# Designing a minibinder against a DUF2538 domain-containing protein

The target is a DUF2538 domain-containing protein from Bacillaceae.

Target sequence: MKDRIMVIMLKEYFNEKVFLMQDCICFINEHHKLNFKQTLLKFPEAKTDPRQQTACYILAVPMIFKKVGKYLATFEYPVDWIWRWEWKYTLSNLEIFQSAPNQQEYWEPDYELTSCMIQLGKFSLNMWNGYEHFNFMDFLSELDEKHYAVFMTAISMRRGKFSEWNMDRIN

Starting binder sequence: STEEILEIMKKYLEEAKKKDPNSKTVKKFEDALEDAKKDPDDKELFLKALAKFIEVLPKFFGFGLPSR

Folding the sequences together gives this model.
């Protein structure tokens, strides 16, 4: 009797664990989760829309959000952080704009990104609208174990894995 | 020619408005393009419209300009 009860409890525990793991977004750490909740306040469509959700999930990555999160209120889209960085260098390098007055209005806010952050940003833009300047092998070469897990989660998220499940459970 | 480039910008403006009619980025581009059309000889107005156009391309169409 005792042994049968224990086996039943273990089976229910493992089934419950497997079900919960299938329903849960994988976060790097608690900061990633808290950052993501903050992006959902700005972009509430991301609770159900896979495109918005994936962009918010990447924006929330701690090393990214630490650099750009203070500008969140100014973003129109959750991909704007990487676009502002690319925009700065695109305009400054075009000869036709080098004689233009007031180039400063095109560069704010100004922040520095590591190569890993840049590749995650280009990946986020590719997931957003098919942005063509994304090289998958360059991207893979920048990922450590934790950011590889972010990539794997983001692919599933973009396909809608989390669009109908448990966003209110992000605690 | 300048006129040809302004017509291209107008085509992309109309498509961007279809994608997000309430976008602040699209509105700024529209305003800059209207200003450039009112004074086609003003090179500064043309460059301002072109800068807004370059902002719209990757955001709405996925086209990339070379970057680092």

All structures and binding effects here are computed rather than measured, so they may be mistaken.

## Variant 1: Leu50Phe

Problem: What does Leu50Phe, in the binder's third helix, do to binding?

Solution: Predicted affinity is essentially unchanged. Leucine rests against the target's Phe97, and the larger phenylalanine also reaches Ile96. Either hydrophobic side chain seems to suit this patch. The starting design remains the template, the best design so far.

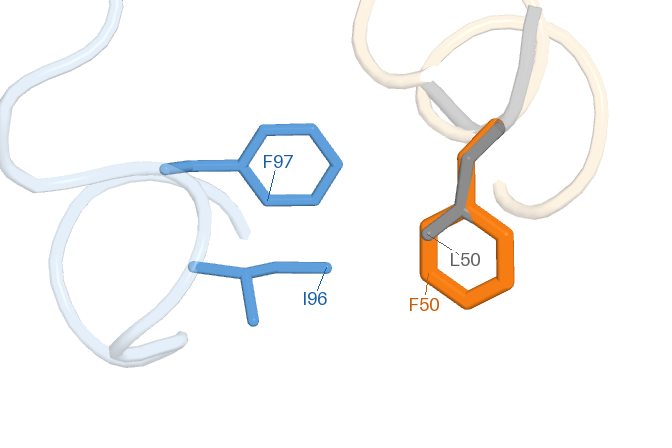
Leu50Phe with the old side chain in gray, the new one in orange, and target residues Ile96 and Phe97 in blue. Each close-up shows one of several predicted models, with close polar atoms joined by dashes; the description keeps to bonds found in a majority of the models.

## Variant 2: Phe63Leu

Problem: How does Phe63Leu, in the binder's C-terminal loop, compare with the template?

Solution: The modelled interaction stays about level. Phenylalanine only grazes the target's Glu132, and leucine brushes Tyr131 and Glu132. Exchanging hydrophobic groups probably matters little at such a peripheral position. The template keeps Phe63.

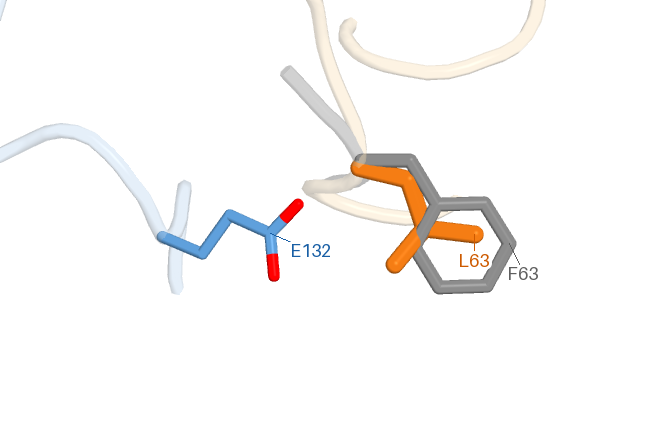
Phe63Leu beside the target's Glu132.

## Variant 3: Glu55Gly

Problem: What follows from Glu55Gly, which removes a side chain from the third helix?

Solution: There is no clear predicted gain or loss. Glutamate lies against the target's Trp87, while glycine gives up that contact and makes a backbone hydrogen bond to Trp83. The glutamate may contribute little, or the two effects may cancel. The substitution is not kept.

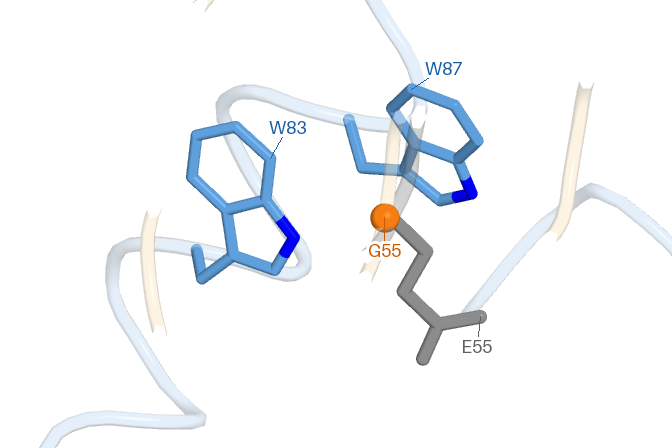
Glu55Gly with the target's Trp83 and Trp87.

## Variant 4: Leu50Asp

Problem: How does the third helix respond to the acidic substitution Leu50Asp?

Solution: This variant is a poorer predicted binder. Leucine covers the target's Phe97, but with aspartate the binder cannot be placed reliably, so its contacts are unknown. A charge is probably costly against a nonpolar patch that accepts both leucine and phenylalanine. Leu50 stays.

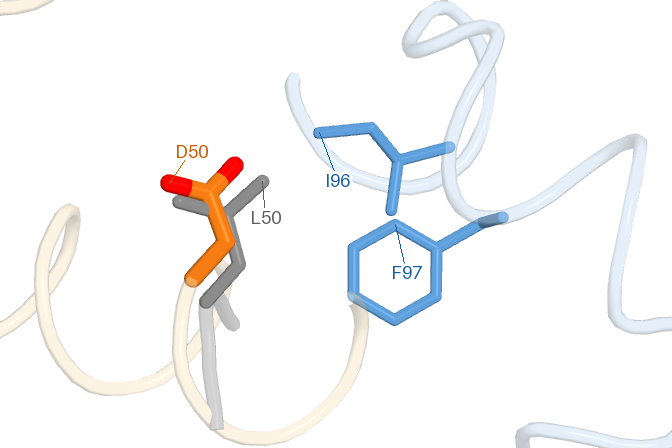
Leu50Asp near the target's Ile96 and Phe97.

## Variant 5: Pro58Met

Problem: What is the effect of Pro58Met, further along the third helix?

Solution: It is predicted to stabilize the complex. Proline contacts the target's Trp83 and Tyr131, with a backbone hydrogen bond to Asn129, whereas methionine settles against Glu86 and Trp87. Its long, flexible side chain may fit this surface better, and removing proline may also ease the helix. This variant becomes the template.

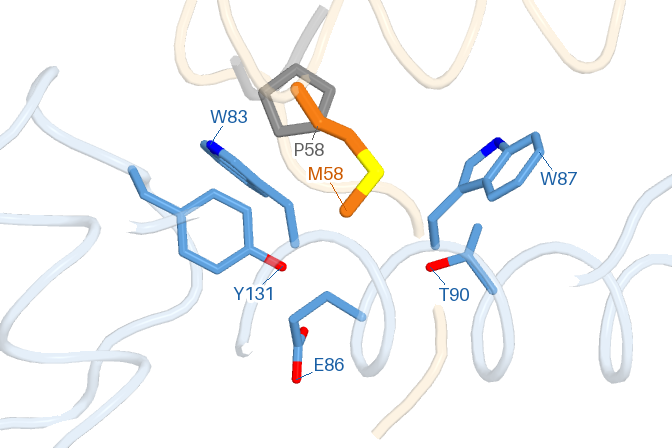
Pro58Met among the target's Trp83, Glu86, Trp87, Thr90 and Tyr131.

## Variant 6: Phe63Lys

Problem: What happens when Phe63Lys puts a positive charge in the C-terminal loop?

Solution: Predicted affinity increases. In this template phenylalanine has no consistent target contact, and lysine only skims the target's Tyr131 and Glu132. Elsewhere, binder Leu65 gains contact with target Leu94, while binder Ile54 loses target Phe97.

These contacts do not clearly explain the gain. Lysine may suit an exposed spot near an acid better than phenylalanine or leucine does, though no salt bridge appears. Lys63 joins the template.

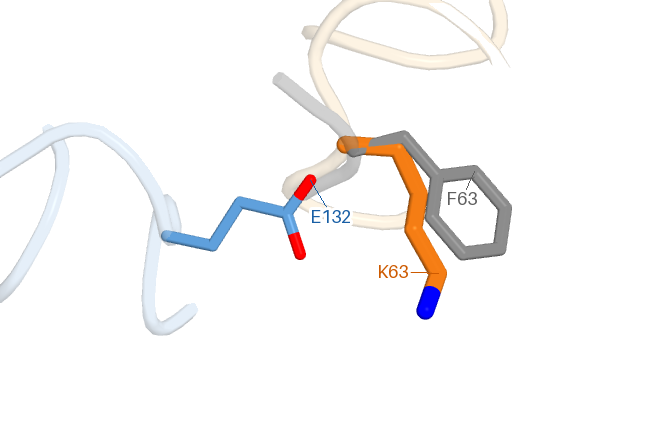
Phe63Lys beside the target's Glu132.

## Variant 7: Gly64Asp

Problem: How does Gly64Asp, at the next loop position, fare?

Solution: The modelled interaction gets weaker. Glycine's backbone hydrogen bonds to the target's Glu132, but aspartate makes only a glancing contact with His133. Binder Gly62 also loses its backbone bond to Glu132, and binder Leu65 leaves target Leu94. The loop may need glycine's flexibility, or Glu132 may repel the new acid. Gly64 is retained.

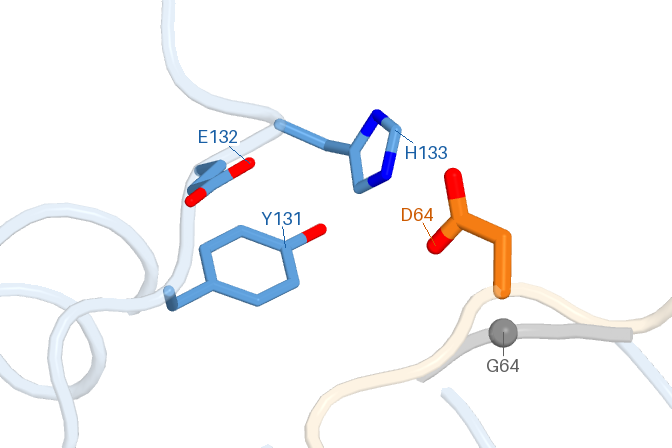
Gly64Asp with the target's Tyr131, Glu132 and His133.

## Variant 8: Ala51Ser

Problem: Does the hydroxyl that Ala51Ser adds to the third helix change binding?

Solution: The predicted effect is roughly neutral. Both residues touch the target's Leu91 and Phe97 and make a backbone hydrogen bond to Trp87. Serine also leans against Trp87, and binder Ile54 regains target Phe97. Either small side chain apparently fits, and the template keeps alanine.

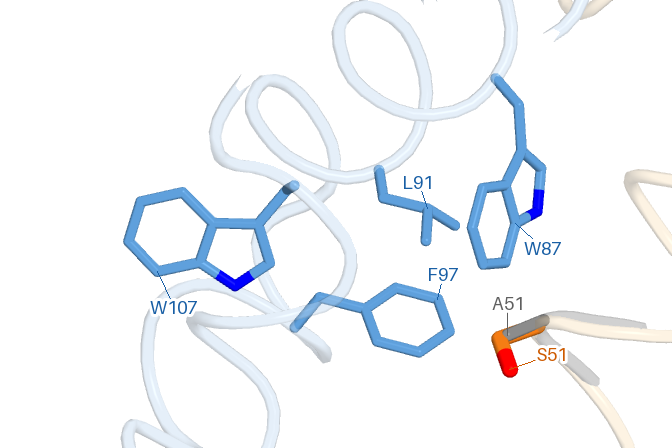
Ala51Ser with the target's Trp87, Leu91, Phe97 and Trp107.

## Variant 9: Lys59Ile

Problem: What comes of Lys59Ile, late in the third helix?

Solution: Predicted affinity holds about steady. Lysine forms a salt bridge with the target's Asp80, lies against Trp83 and bonds to Asn129 through its backbone. Isoleucine loses the bridge, keeps the other contacts and adds Tyr77. Smaller contacts shift elsewhere too. Nonpolar contact plausibly makes up for the missing charge pair. Lys59 stays.

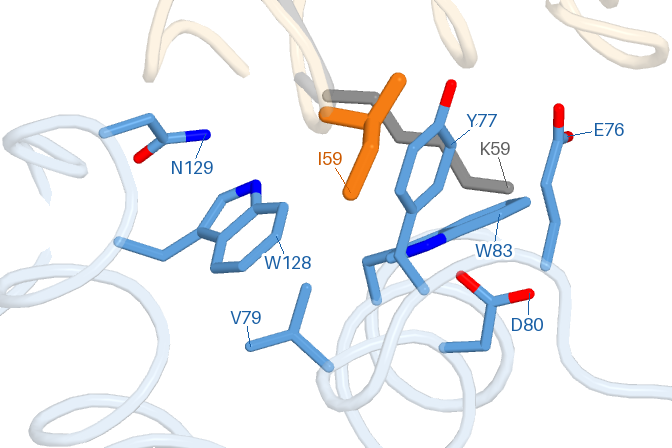
Lys59Ile with target residues including Tyr77, Asp80, Trp83 and Asn129.

## Variant 10: Ser23Phe

Problem: What does Ser23Phe do in the loop before the binder's second helix?

Solution: It brings a large predicted loss. Serine hydrogen bonds to the target's Glu76 and Tyr77, whereas phenylalanine simply rests against Tyr77. Binder Thr25 also loses a hydrogen bond to Glu76. The bulky ring probably disrupts a polar network, and contacts gained elsewhere do not compensate. The template is unchanged.

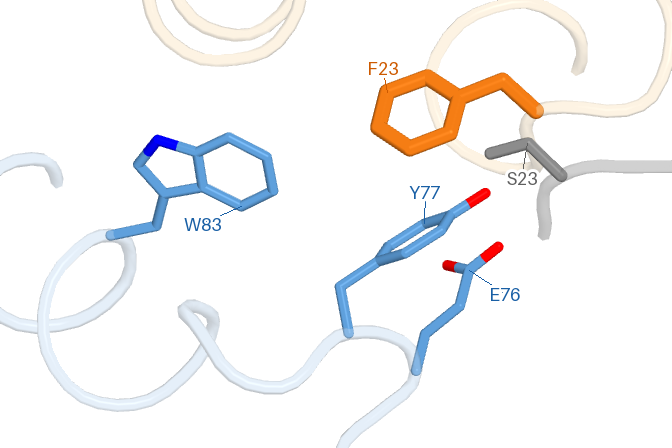
Ser23Phe near the target's Glu76, Tyr77 and Trp83.

## Variant 11: Glu55Asp

Problem: How does shortening an acidic side chain with Glu55Asp affect the complex?

Solution: It is predicted to destabilize the complex strongly. Aspartate keeps glutamate's contact with the target's Trp87 and adds a hydrogen bond to it. However, binder Ala51 loses its backbone bond to Trp87, and binder Leu47 and Leu50 lose target Phe97 and Ile96, respectively.

Since glycine was tolerated earlier, reach alone is an unlikely explanation. A charge held close to the backbone may unsettle the helix against this hydrophobic surface. The substitution is dropped.

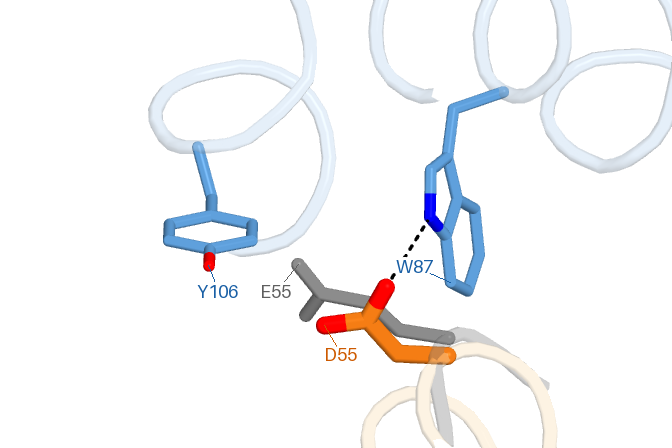
Glu55Asp with the target's Trp87 and Tyr106.

## Variant 12: Lys59Glu

Problem: What results from the charge reversal Lys59Glu in the third helix?

Solution: This variant is a far poorer predicted binder. Lysine pairs with the target's Asp80, but the glutamate variant yields no trustworthy binding arrangement. Repulsion from Asp80 and nearby Glu76 is a likely cause, since uncharged isoleucine is tolerated. The template keeps lysine.

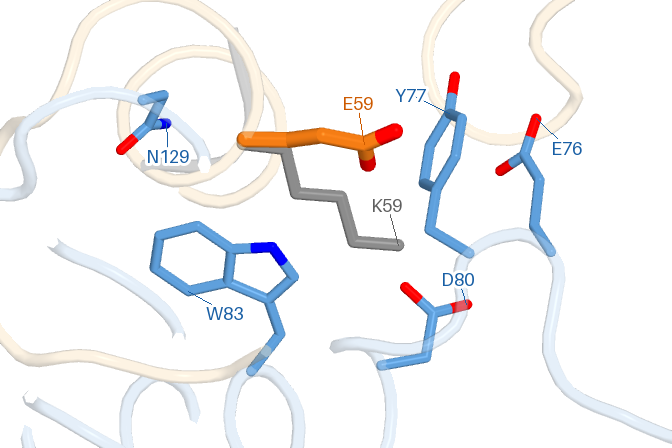
Lys59Glu, overlaid on the template's pose, with the target's Glu76, Tyr77, Asp80, Trp83 and Asn129.

## Variant 13: Thr25Asp

Problem: How does Thr25Asp, early in the second helix, compare with the template?

Solution: Predicted affinity decreases. Threonine hydrogen bonds to the target's Glu76 through both backbone and side chain. Aspartate loses these bonds and sits close to the acidic Glu76 and Asp80, which probably repel it. A new salt bridge from binder Lys59 to Glu76 does not offset this. Thr25 remains.

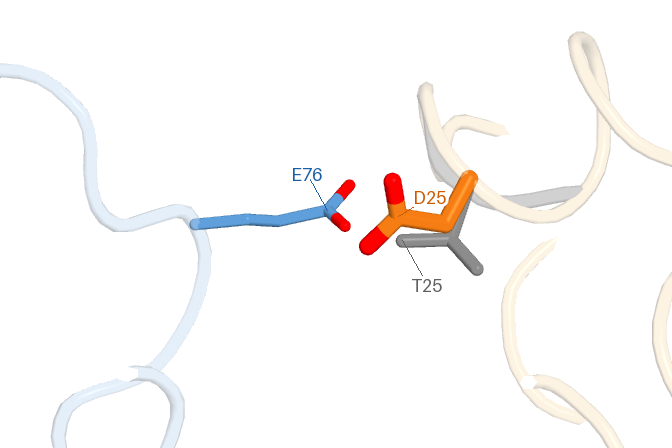
Thr25Asp beside the target's Glu76.

## Variant 14: Glu55Leu

Problem: What does the nonpolar substitution Glu55Leu do in the third helix?

Solution: The modelled interaction gets stronger. Both side chains lie against the target's Trp87. Binder Lys59 gains a salt bridge to target Glu76, while binder Ser23 and Leu50 lose contacts with target Tyr77 and Ile96, respectively. Leucine likely covers the tryptophan ring without the cost of burying an acid, providing surface that glycine lacks. Leu55 is carried forward.

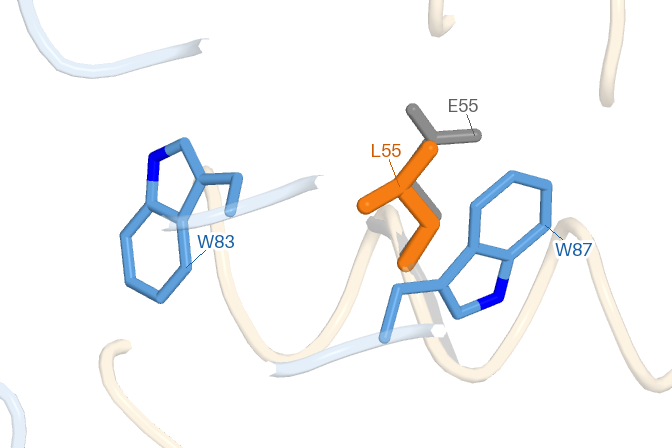
Glu55Leu with the target's Trp83 and Trp87.

## Variant 15: Lys59Ser

Problem: What is the outcome of Lys59Ser, which places a small polar residue in the third helix?

Solution: Predicted affinity decreases sharply. Lysine now bridges the target's Glu76 and Asp80 and touches Tyr77. Serine loses these, keeping only the Trp83 contact and the backbone bond to Asn129. New contacts from binder Lys48 and Arg68 do not rescue it. Serine seems to offer neither lysine's charge nor the bulk that served isoleucine in an earlier template. Lys59 stays.

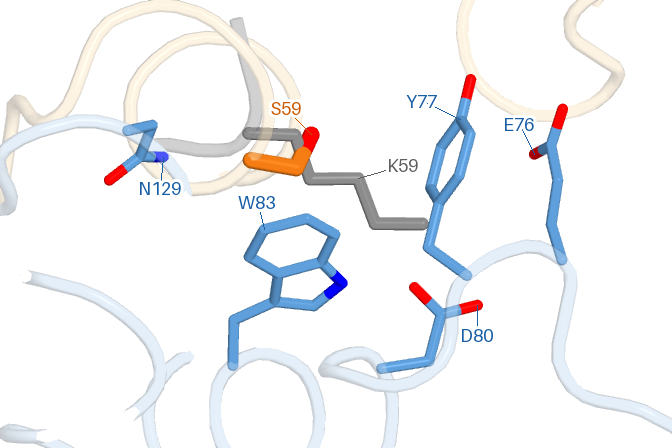
Lys59Ser with the target's Glu76, Tyr77, Asp80, Trp83 and Asn129.

## Variant 16: Ser67Val

Problem: How does Ser67Val, near the binder's C-terminus, change the interaction?

Solution: The result is a predicted gain. Serine makes no lasting contact, whereas valine nestles among the target's Tyr89, Thr90, Asn93 and Leu94. Binder Gly64 also gains a backbone hydrogen bond to target His133. A compact hydrophobic group probably anchors the tail. Val67 enters the template.

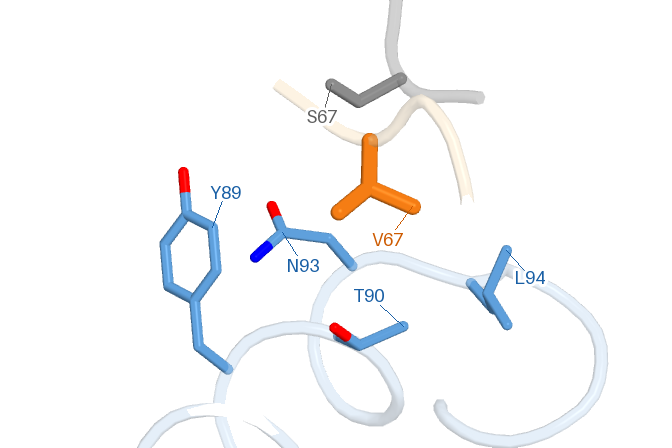
Ser67Val among the target's Tyr89, Thr90, Asn93 and Leu94.

## Variant 17: Val67Ile

Problem: What happens when Val67Ile enlarges that side chain by one carbon?

Solution: The modelled interaction weakens. Isoleucine keeps valine's contacts with the target's Tyr89, Thr90 and Asn93 but loses Leu94. The larger group may sit less snugly in this site. The template keeps valine.

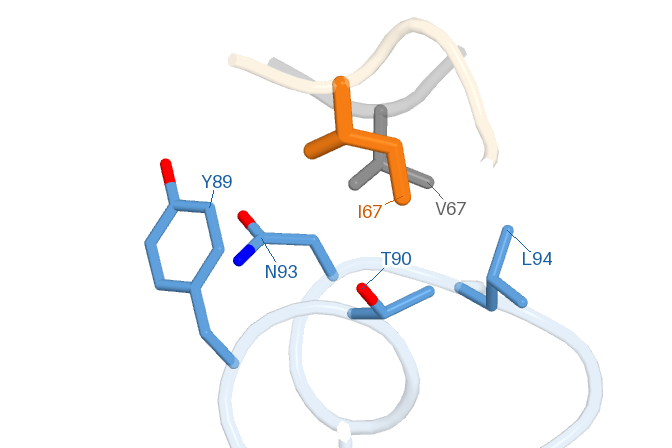
Val67Ile among the target's Tyr89, Thr90, Asn93 and Leu94.

## The final design

The best design overall is variant 16, carrying Glu55Leu+Pro58Met+Phe63Lys+Ser67Val. It is a far better predicted binder than the start, and its interface is modelled with confidence.

Final binder sequence: STEEILEIMKKYLEEAKKKDPNSKTVKKFEDALEDAKKDPDDKELFLKALAKFILVLMKFFGKGLPVR

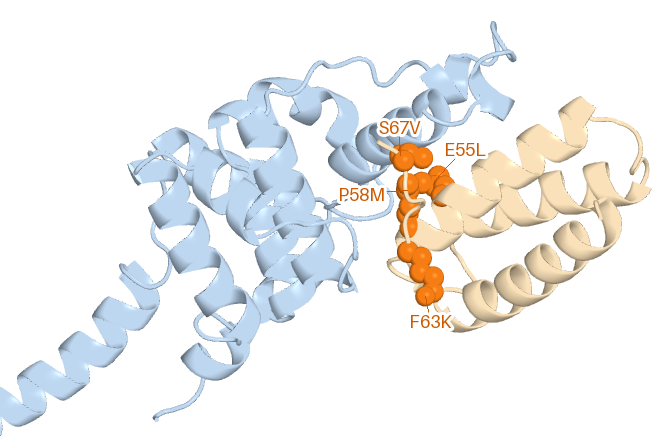
The final complex, with the target in pale blue, the binder in pale orange and the substituted side chains as orange spheres.

## What this target wants

The predictions favor a hydrophobic third helix against the target's Trp83, Trp87 and Phe97. On the binder, that means leucine or phenylalanine at 50, a small residue at 51, leucine at 55 and methionine at 58.

Around the target's Glu76, Tyr77 and Asp80, they favor hydrogen bonds from binder Ser23 and Thr25 and salt bridges from Lys59, although isoleucine at 59 performs comparably in an earlier template.

In the binder's tail, they favor lysine at 63, glycine at 64 for backbone bonds to target Glu132 and His133, and valine at 67 to reach target Leu94.

The binder substitutions to avoid, according to the predictions, are aspartate at 25, 50, 55 or 64, glutamate or serine at 59, phenylalanine at 23 and isoleucine at 67.